Engineer: How does a small helical binder grip a site that mixes charged helical side chains, polar loops and aromatic strands? The target is an Actinomycetes nitroreductase.

Target: MTDLRPLSPAEAVRGLRRAGDAARGFLGTDPVTQNDALLVRELTRREAKVYAAGGALVGCVPNRAQPRQVYVSSTSAGPEPVRALLGHLTTYQRRTSFVALVGADGAAAFLGAGFARGGVLPGHHYAGHAFHDVLVLVKEEPCRS

Starting minibinder: GPEYESEEERKAVEEGIKQLIKHFEKMLDDLIKRGKLSEEKKQEAMKEYKKLAEKEDIPEANELLTKVMREA

The predicted pose of the binder on its target:
């Protein structure tokens, strides 16, 4: 069972630095191009909630136009931190709609947590002097019947 | 504009904005090398990006980057 520990923005930024390349694109941030001061301010402004999940980070940013929807990210290659995050969000924050914007390397974690492909943003991520596709992965809470 | 807790924070944010703009310019220069962007379009994008970054409007700056990519 993966426990989640809430992090302050400053703690989250330190975690993103430790995660290295896995942190690029986390909740729309880029630790490679953005310094700590900008990252802390951006996470705070967007009301991001970031958690330690073992050795990985997971987190969400609310969609202010659709309060039950959040954007989610993970630095883990495995699905267990994502599942823990969704369990927390559905239970304690009453979220029902989840969107992940990931590169190809990050997709397996979300697919393994029950996300489905909703689309592709061609060439939307610049890293390593190259442009990479961003996958739009989505999950809704199922109807109870 | 933006409020800061200290002079140290303000300086760190301003340095971060300068580096962010520099990284954006490097991306545009890579597009020019690939024949996917003109120098005129670079200057237009740089002007807009600087305004957004200096206002700390990072989401809008990211949207501009996406727009440039889509049009290249």
């Amino acid at each position: 069972m993966t426990d989640l520990r809430p992090l302050s923005p400053a703690e989250a930024v330190r975690g993103l630095r430790r995660a290295g390349d896995a942190a690029r694109g986390f909740l729309g941030t880029d630790p490679v191009t953005q310094n700590d001061a900008l990252l802390v301010r951006e996470l705070t402004r967007r009301e991001a909630k970031v958690y330690a999940a073992g050795g990985a980070l997971v987190g969400c940013v609310p969609n202010r136009a659709q309060p039950r929807q959040v954007y989610v990210s993970s630095t883990s290659a495995g699905p267990e931190p994502v599942r823990a995050l969704l369990g927390h969000l559905t239970t304690y924050q009453r979220r029902t709609s989840f969107v992940a914007l990931v590169g190809a390397d990050g997709a397996a974690a979300f697919l393994g947590a029950g996300f489905a492909r909703g689309g592709v943003l061609p060439g939307h991520h610049y890293a390593g002097h190259a442009f990479h596709d961003v996958l739009v992965l989505v999950k809704e809470e199922p109807c109870r019947s | 504009g933006p409020e800061y807790e200290s002079e140290e924070e303000r300086k760190a944010v301003e340095e971060g904005i300068k580096q962010l703009i520099k990284h954006f310019e490097k991306m545009l220069d890579d597009l020019i090398k690939r024949g996917k962007l003109s120098e005129e379009k670079k200057q237009e994008a740089m002007k807009e990006y600087k305004k957004l970054a200096e206002k700390e409007d990072i989401p809008e700056a990211n949207e501009l980057l996406t727009k440039v990519m889509r049009e290249a």

Analyst: It has to match charges while covering nonpolar surface. Initially, binder Glu3, Tyr4, Glu9 and Glu56 surround target Arg41, while binder Met27, Leu31 and Met69 lie against target Phe131. All structures and binding effects here, however plausible, are computed rather than measured.

Engineer: Each step alters the parent, the best binder so far. Frankly, is Val13Tyr bad news for binding?

Analyst: Yes, predicted binding suffers. In helix 1, valine grazes target Ala37, Leu38 and Arg41, and tyrosine presses against all three. However, binder Glu3 and Glu9 lose their bonds to that arginine, suggesting the ring crowds them out.

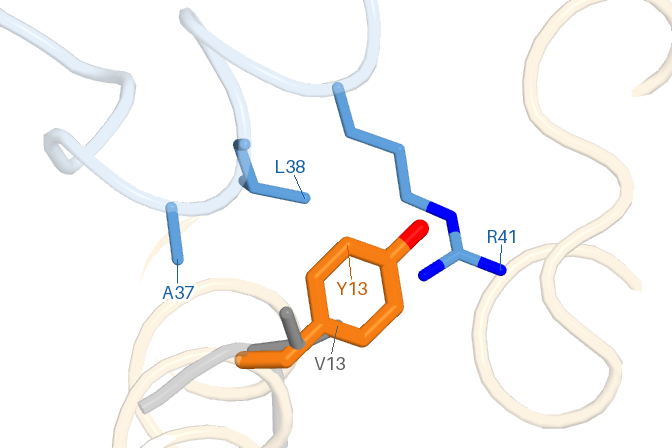
Val13Tyr, with the old side chain gray, the new one orange, and target Ala37, Leu38 and Arg41 blue. The close-ups each come from a single predicted structure, whose polar contacts are dashed; only those that persist from model to model count as bonds in the text.

Engineer: If we swap in Val13Tyr+Leu20Phe, does the binder hold on differently?

Analyst: Yes, it is predicted to lose much of its hold. The parent's Leu20, also in helix 1, rests on target Thr33. With both side chains enlarged, no reliable pose emerges, so crowding is only a guess.

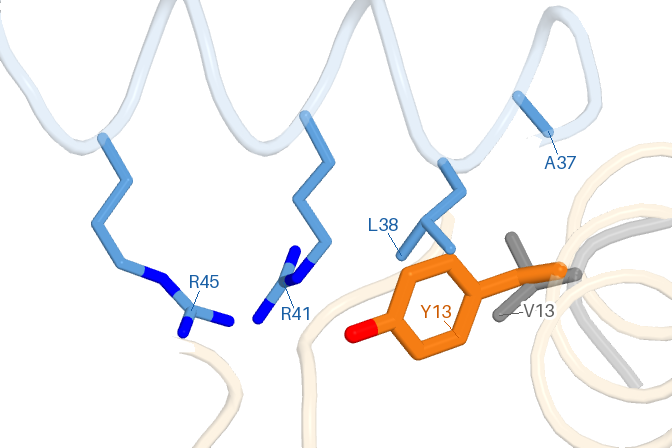
Val13Tyr beside target Ala37, Leu38, Arg41 and Arg45.

Engineer: How does Met27Asp fare against the parent?

Analyst: It fares better in the prediction and becomes the parent. This helix 1 methionine lies on target Tyr126 and Phe131, whereas aspartate only brushes Tyr126 and His129. Neighbouring contacts are lost, but binder Leu65 gains target Tyr126, and binder Arg70 hydrogen-bonds to the target's Gly123 backbone. A shorter side chain may let helix 3 settle closer.

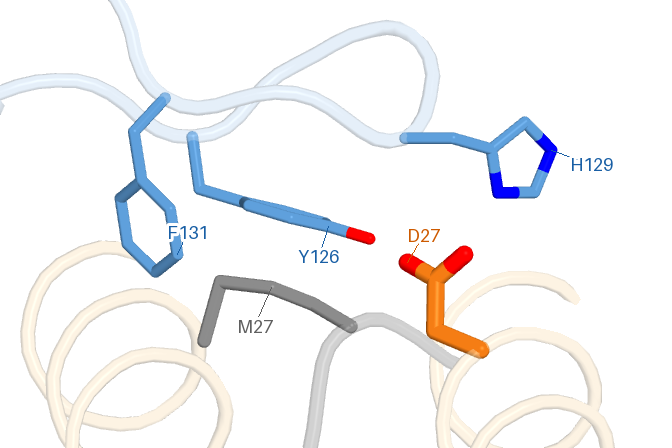
Met27Asp beside target Tyr126, His129 and Phe131.

Engineer: Is Val13Asp+Pro59Val bad news?

Analyst: Yes, predicted binding suffers badly. In the parent, Val13 leans on target Arg41, and Pro59 in helix 3 skims target Glu42 and Arg45. The variant cannot be placed confidently, so neither substitution can be singled out.

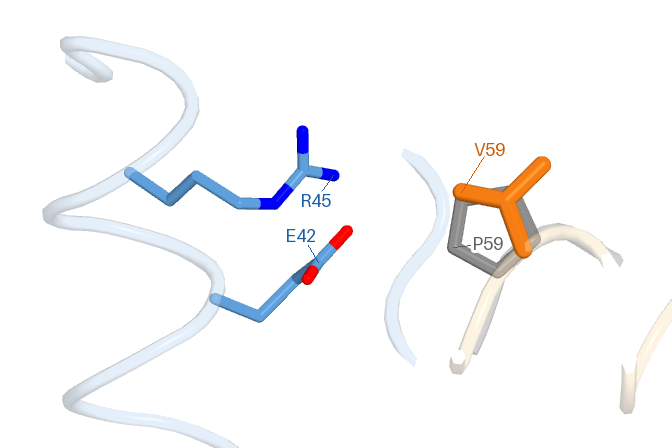
Pro59Val, laid onto the parent's pose, with target Glu42 and Arg45.

Engineer: Does Leu52Ile+Leu64Phe change the hold?

Analyst: Yes, the modelled binder holds on better, and both substitutions carry forward. These positions, in helices 2 and 3, make no lasting target contact before or after. The contacts don't explain the gain, though packing within the binder might.

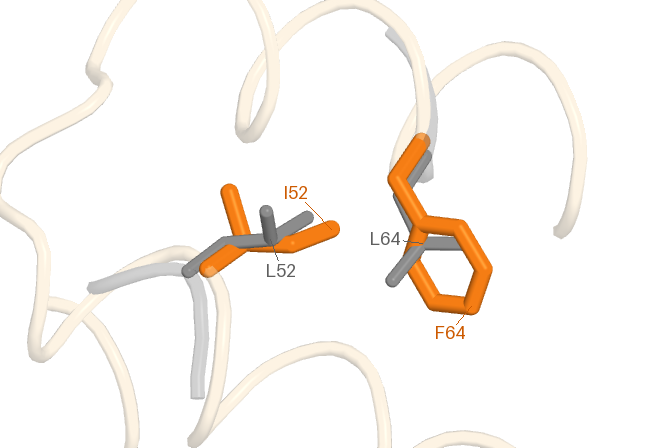
Leu52Ile+Leu64Phe, with no target residue near enough to draw.

Engineer: How does Asp27Leu+Leu65Met compare with the parent?

Analyst: It is predicted to fare worse. Leucine at 27 meets target Tyr126 more fully than aspartate does, position 65 in helix 3 stays on that ring, and binder Thr66 joins them. Extra nonpolar contact apparently guarantees nothing, though either substitution could be responsible.

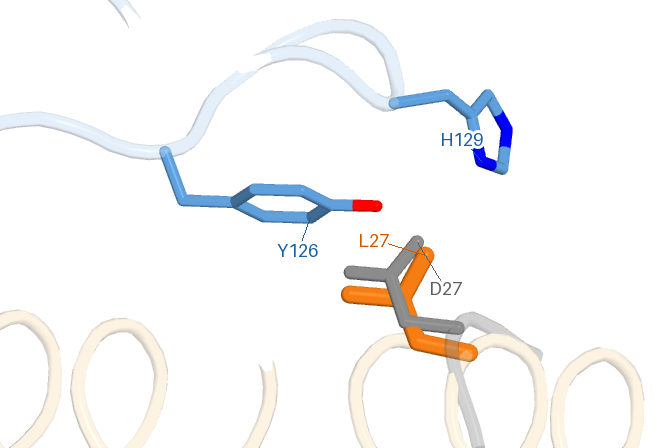
Asp27Leu beside target Tyr126 and His129.

Engineer: Does Gly16Asp spell trouble?

Analyst: Yes, computed binding drops sharply. The helix 1 glycine lightly touches target Asn35 and Leu38. With aspartate, the binder adopts a different pose and forms a salt bridge to target Arg94. The original fit probably leaves no room for a charged side chain.

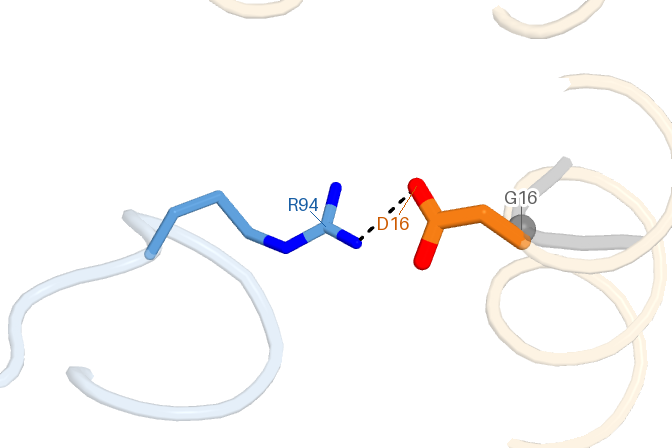
Gly16Asp with target Arg94, the parent laid onto the new pose.

Engineer: With Glu9Lys+Leu65Gln, is the grip any different?

Analyst: Yes, the predicted grip is far weaker, with no dependable pose. The parent's Glu9, in helix 1, pairs with target Arg41, and its Leu65 covers target Tyr126. Lysine could repel the arginine, and polar glutamine may suit the ring poorly, but this step cannot separate them.

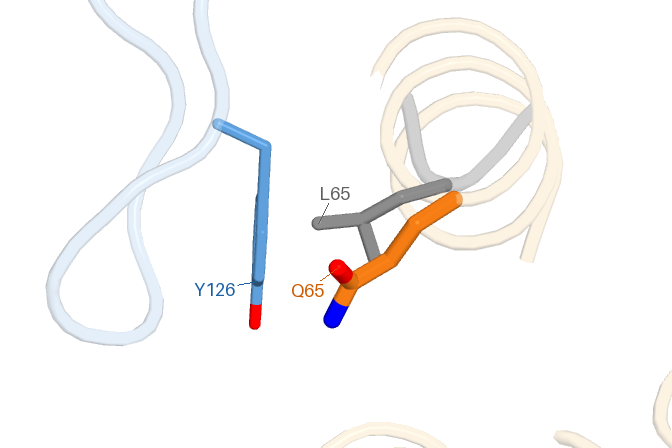
Leu65Gln, laid onto the parent's pose, with target Tyr126.

Engineer: Briefly, how does Ile17Met+Met69Gln fare?

Analyst: Far worse, by prediction. Position 17 in helix 1 goes from grazing target Leu38 to resting on it, while position 69 in helix 3 keeps target Tyr126 but loses Phe131. Binder Glu3, Tyr4 and Glu9 also let go of target Arg41, which may outweigh the new contacts.

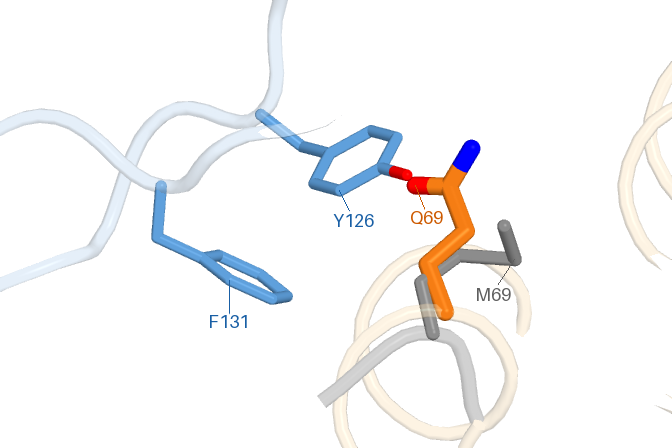
Met69Gln beside target Tyr126 and Phe131.

Engineer: Is Ala12Leu bad news for binding?

Analyst: Yes, modelled binding suffers. Either residue hydrogen-bonds to target Asn35 through the helix 1 backbone, so the contacts leave the loss unexplained.

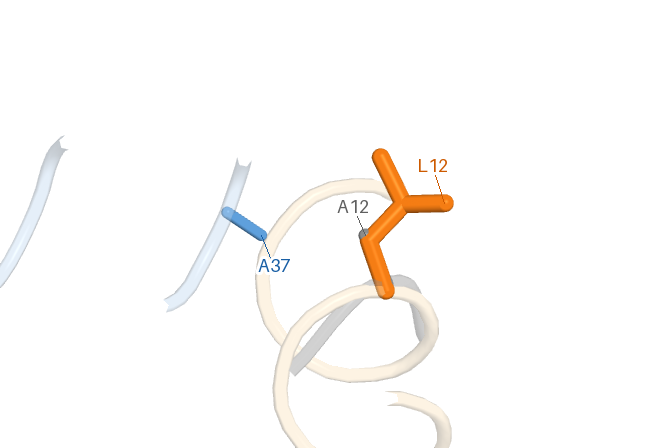
Ala12Leu beside target Ala37.

Engineer: If we swap in Met69Ser, does the hold change?

Analyst: Yes, it is expected to hold on better, and this becomes the parent. Methionine touches target Tyr126 and Phe131, while serine keeps only Phe131. Binder Arg70 loses contacts, but binder Asp27 and Leu31 now nestle against Tyr126, and binder Asp30 hydrogen-bonds to it. Serine may free space that methionine and glutamine both occupy.

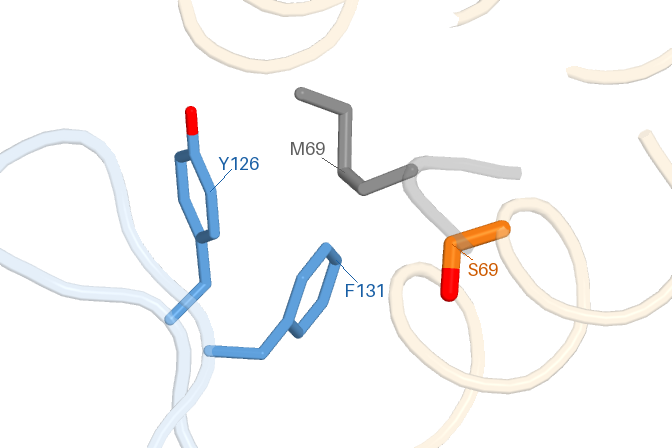
Met69Ser beside target Tyr126 and Phe131.

Engineer: How does Asp30Glu+Leu65Tyr measure up?

Analyst: It fares far worse in the prediction. In helix 1, Asp30 hydrogen-bonds to target Tyr126 and His129; the longer glutamate still touches His129 but makes neither bond. Tyrosine at 65 keeps leucine's contact with target Tyr126 but not Phe131, and binder Asn62 and Thr66 lose hydrogen bonds to the target backbone. Either enlargement might spoil a close fit.

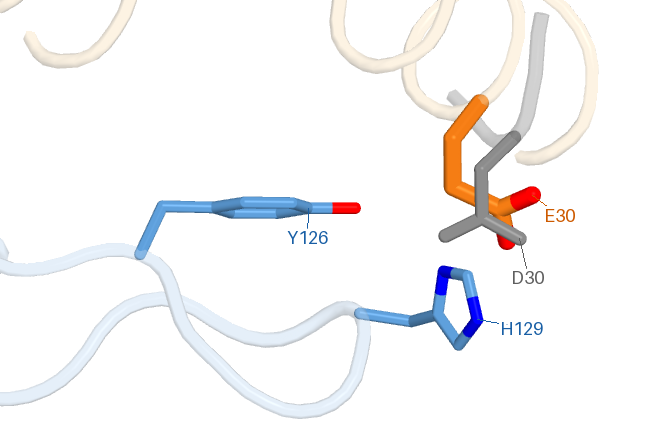
Asp30Glu beside target Tyr126 and His129.

Engineer: Frankly, does Glu9Ala+Val13Ala hurt?

Analyst: Yes, predicted binding suffers greatly. In the parent, both residues engage target Arg41, one by charge and one by packing. The variant's placement is uncertain, but small, neutral alanines presumably cannot maintain that arrangement.

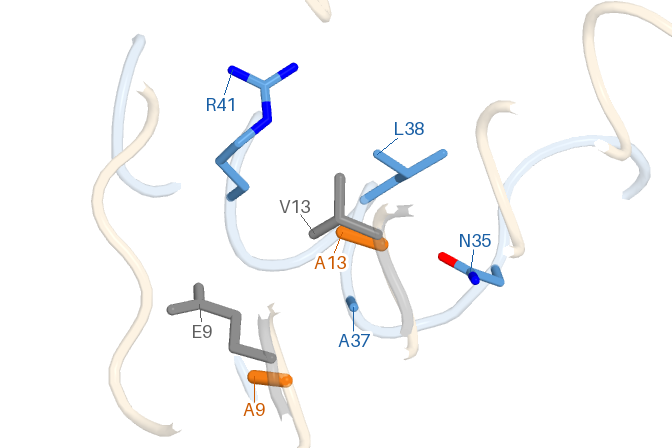
Glu9Ala+Val13Ala beside target Asn35, Ala37, Leu38 and Arg41.

Engineer: Does the binder hold on differently with Tyr4Leu?

Analyst: Yes, it loses much of its computed hold. This loop tyrosine lies against target Arg41, whereas leucine finds no stable partner, and binder Glu3 and Glu9 lose their bonds to the arginine. A flat ring suits arginine's planar charged group and may position it for those bonds.

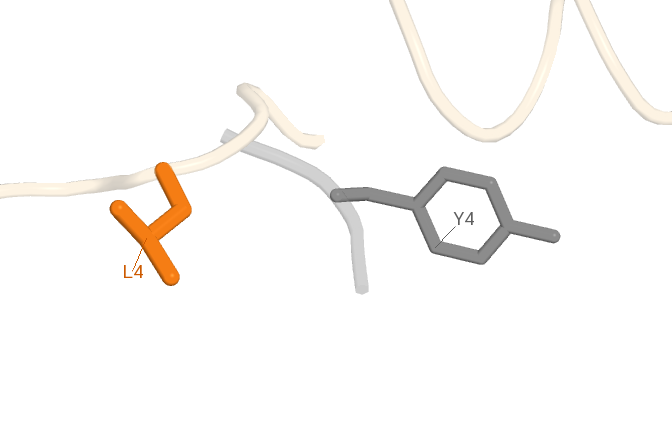
Tyr4Leu, the parent laid onto the new pose, with no target residue near enough to draw.

Engineer: How does Ile58Met fare against the parent?

Analyst: About equally in the prediction, so the parent stays. Both side chains reach from helix 3 to rest on target Glu42, suggesting some tolerance of shape.

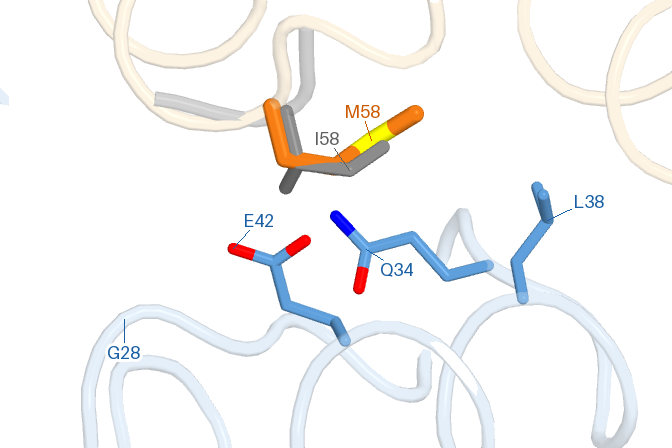
Ile58Met beside target Gly28, Gln34, Leu38 and Glu42.

Engineer: Is Glu56Gly bad news?

Analyst: Yes, predicted binding falls steeply. This loop glutamate touches target Leu38 and forms a salt bridge with Arg41. Glycine offers the arginine only a backbone hydrogen bond, and binder Glu3, Tyr4 and Glu9 disengage too. The acid plausibly organizes the whole cluster.

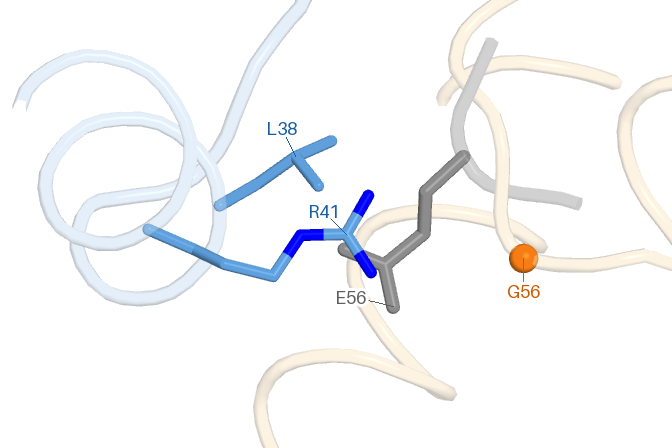
Glu56Gly beside target Leu38 and Arg41.

Engineer: Which design comes out best?

Analyst: The one carrying Met27Asp+Leu52Ile+Leu64Phe+Met69Ser, which has a confidently modelled interface and is predicted to bind far better than the start.

Final sequence: GPEYESEEERKAVEEGIKQLIKHFEKDLDDLIKRGKLSEEKKQEAMKEYKKIAEKEDIPEANEFLTKVSREA

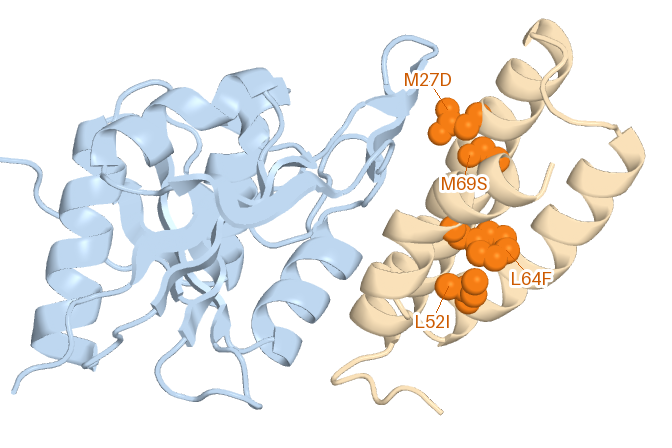
The final complex, with the target pale blue, the binder pale orange, and side chains that differ from the start as orange spheres.

Engineer: So what does this target want from a binder?

Analyst: The predictions favor enclosing target Arg41 with acids at binder positions 9 and 56, an aromatic ring at 4 and a compact valine at 13. Against target Tyr126, His129 and Phe131, they favor short polar side chains at binder positions 27 and 69, which seem to make room for the binder's Asp30, Leu31 and Leu65. Support for keeping positions 9, 30 and 65 comes only from contacts and paired substitutions. Position 58 accepts isoleucine or methionine.

They disfavor bulk at binder positions 12 and 13, an acid in place of Gly16, and extra packing gained at the expense of the network around the target's arginine.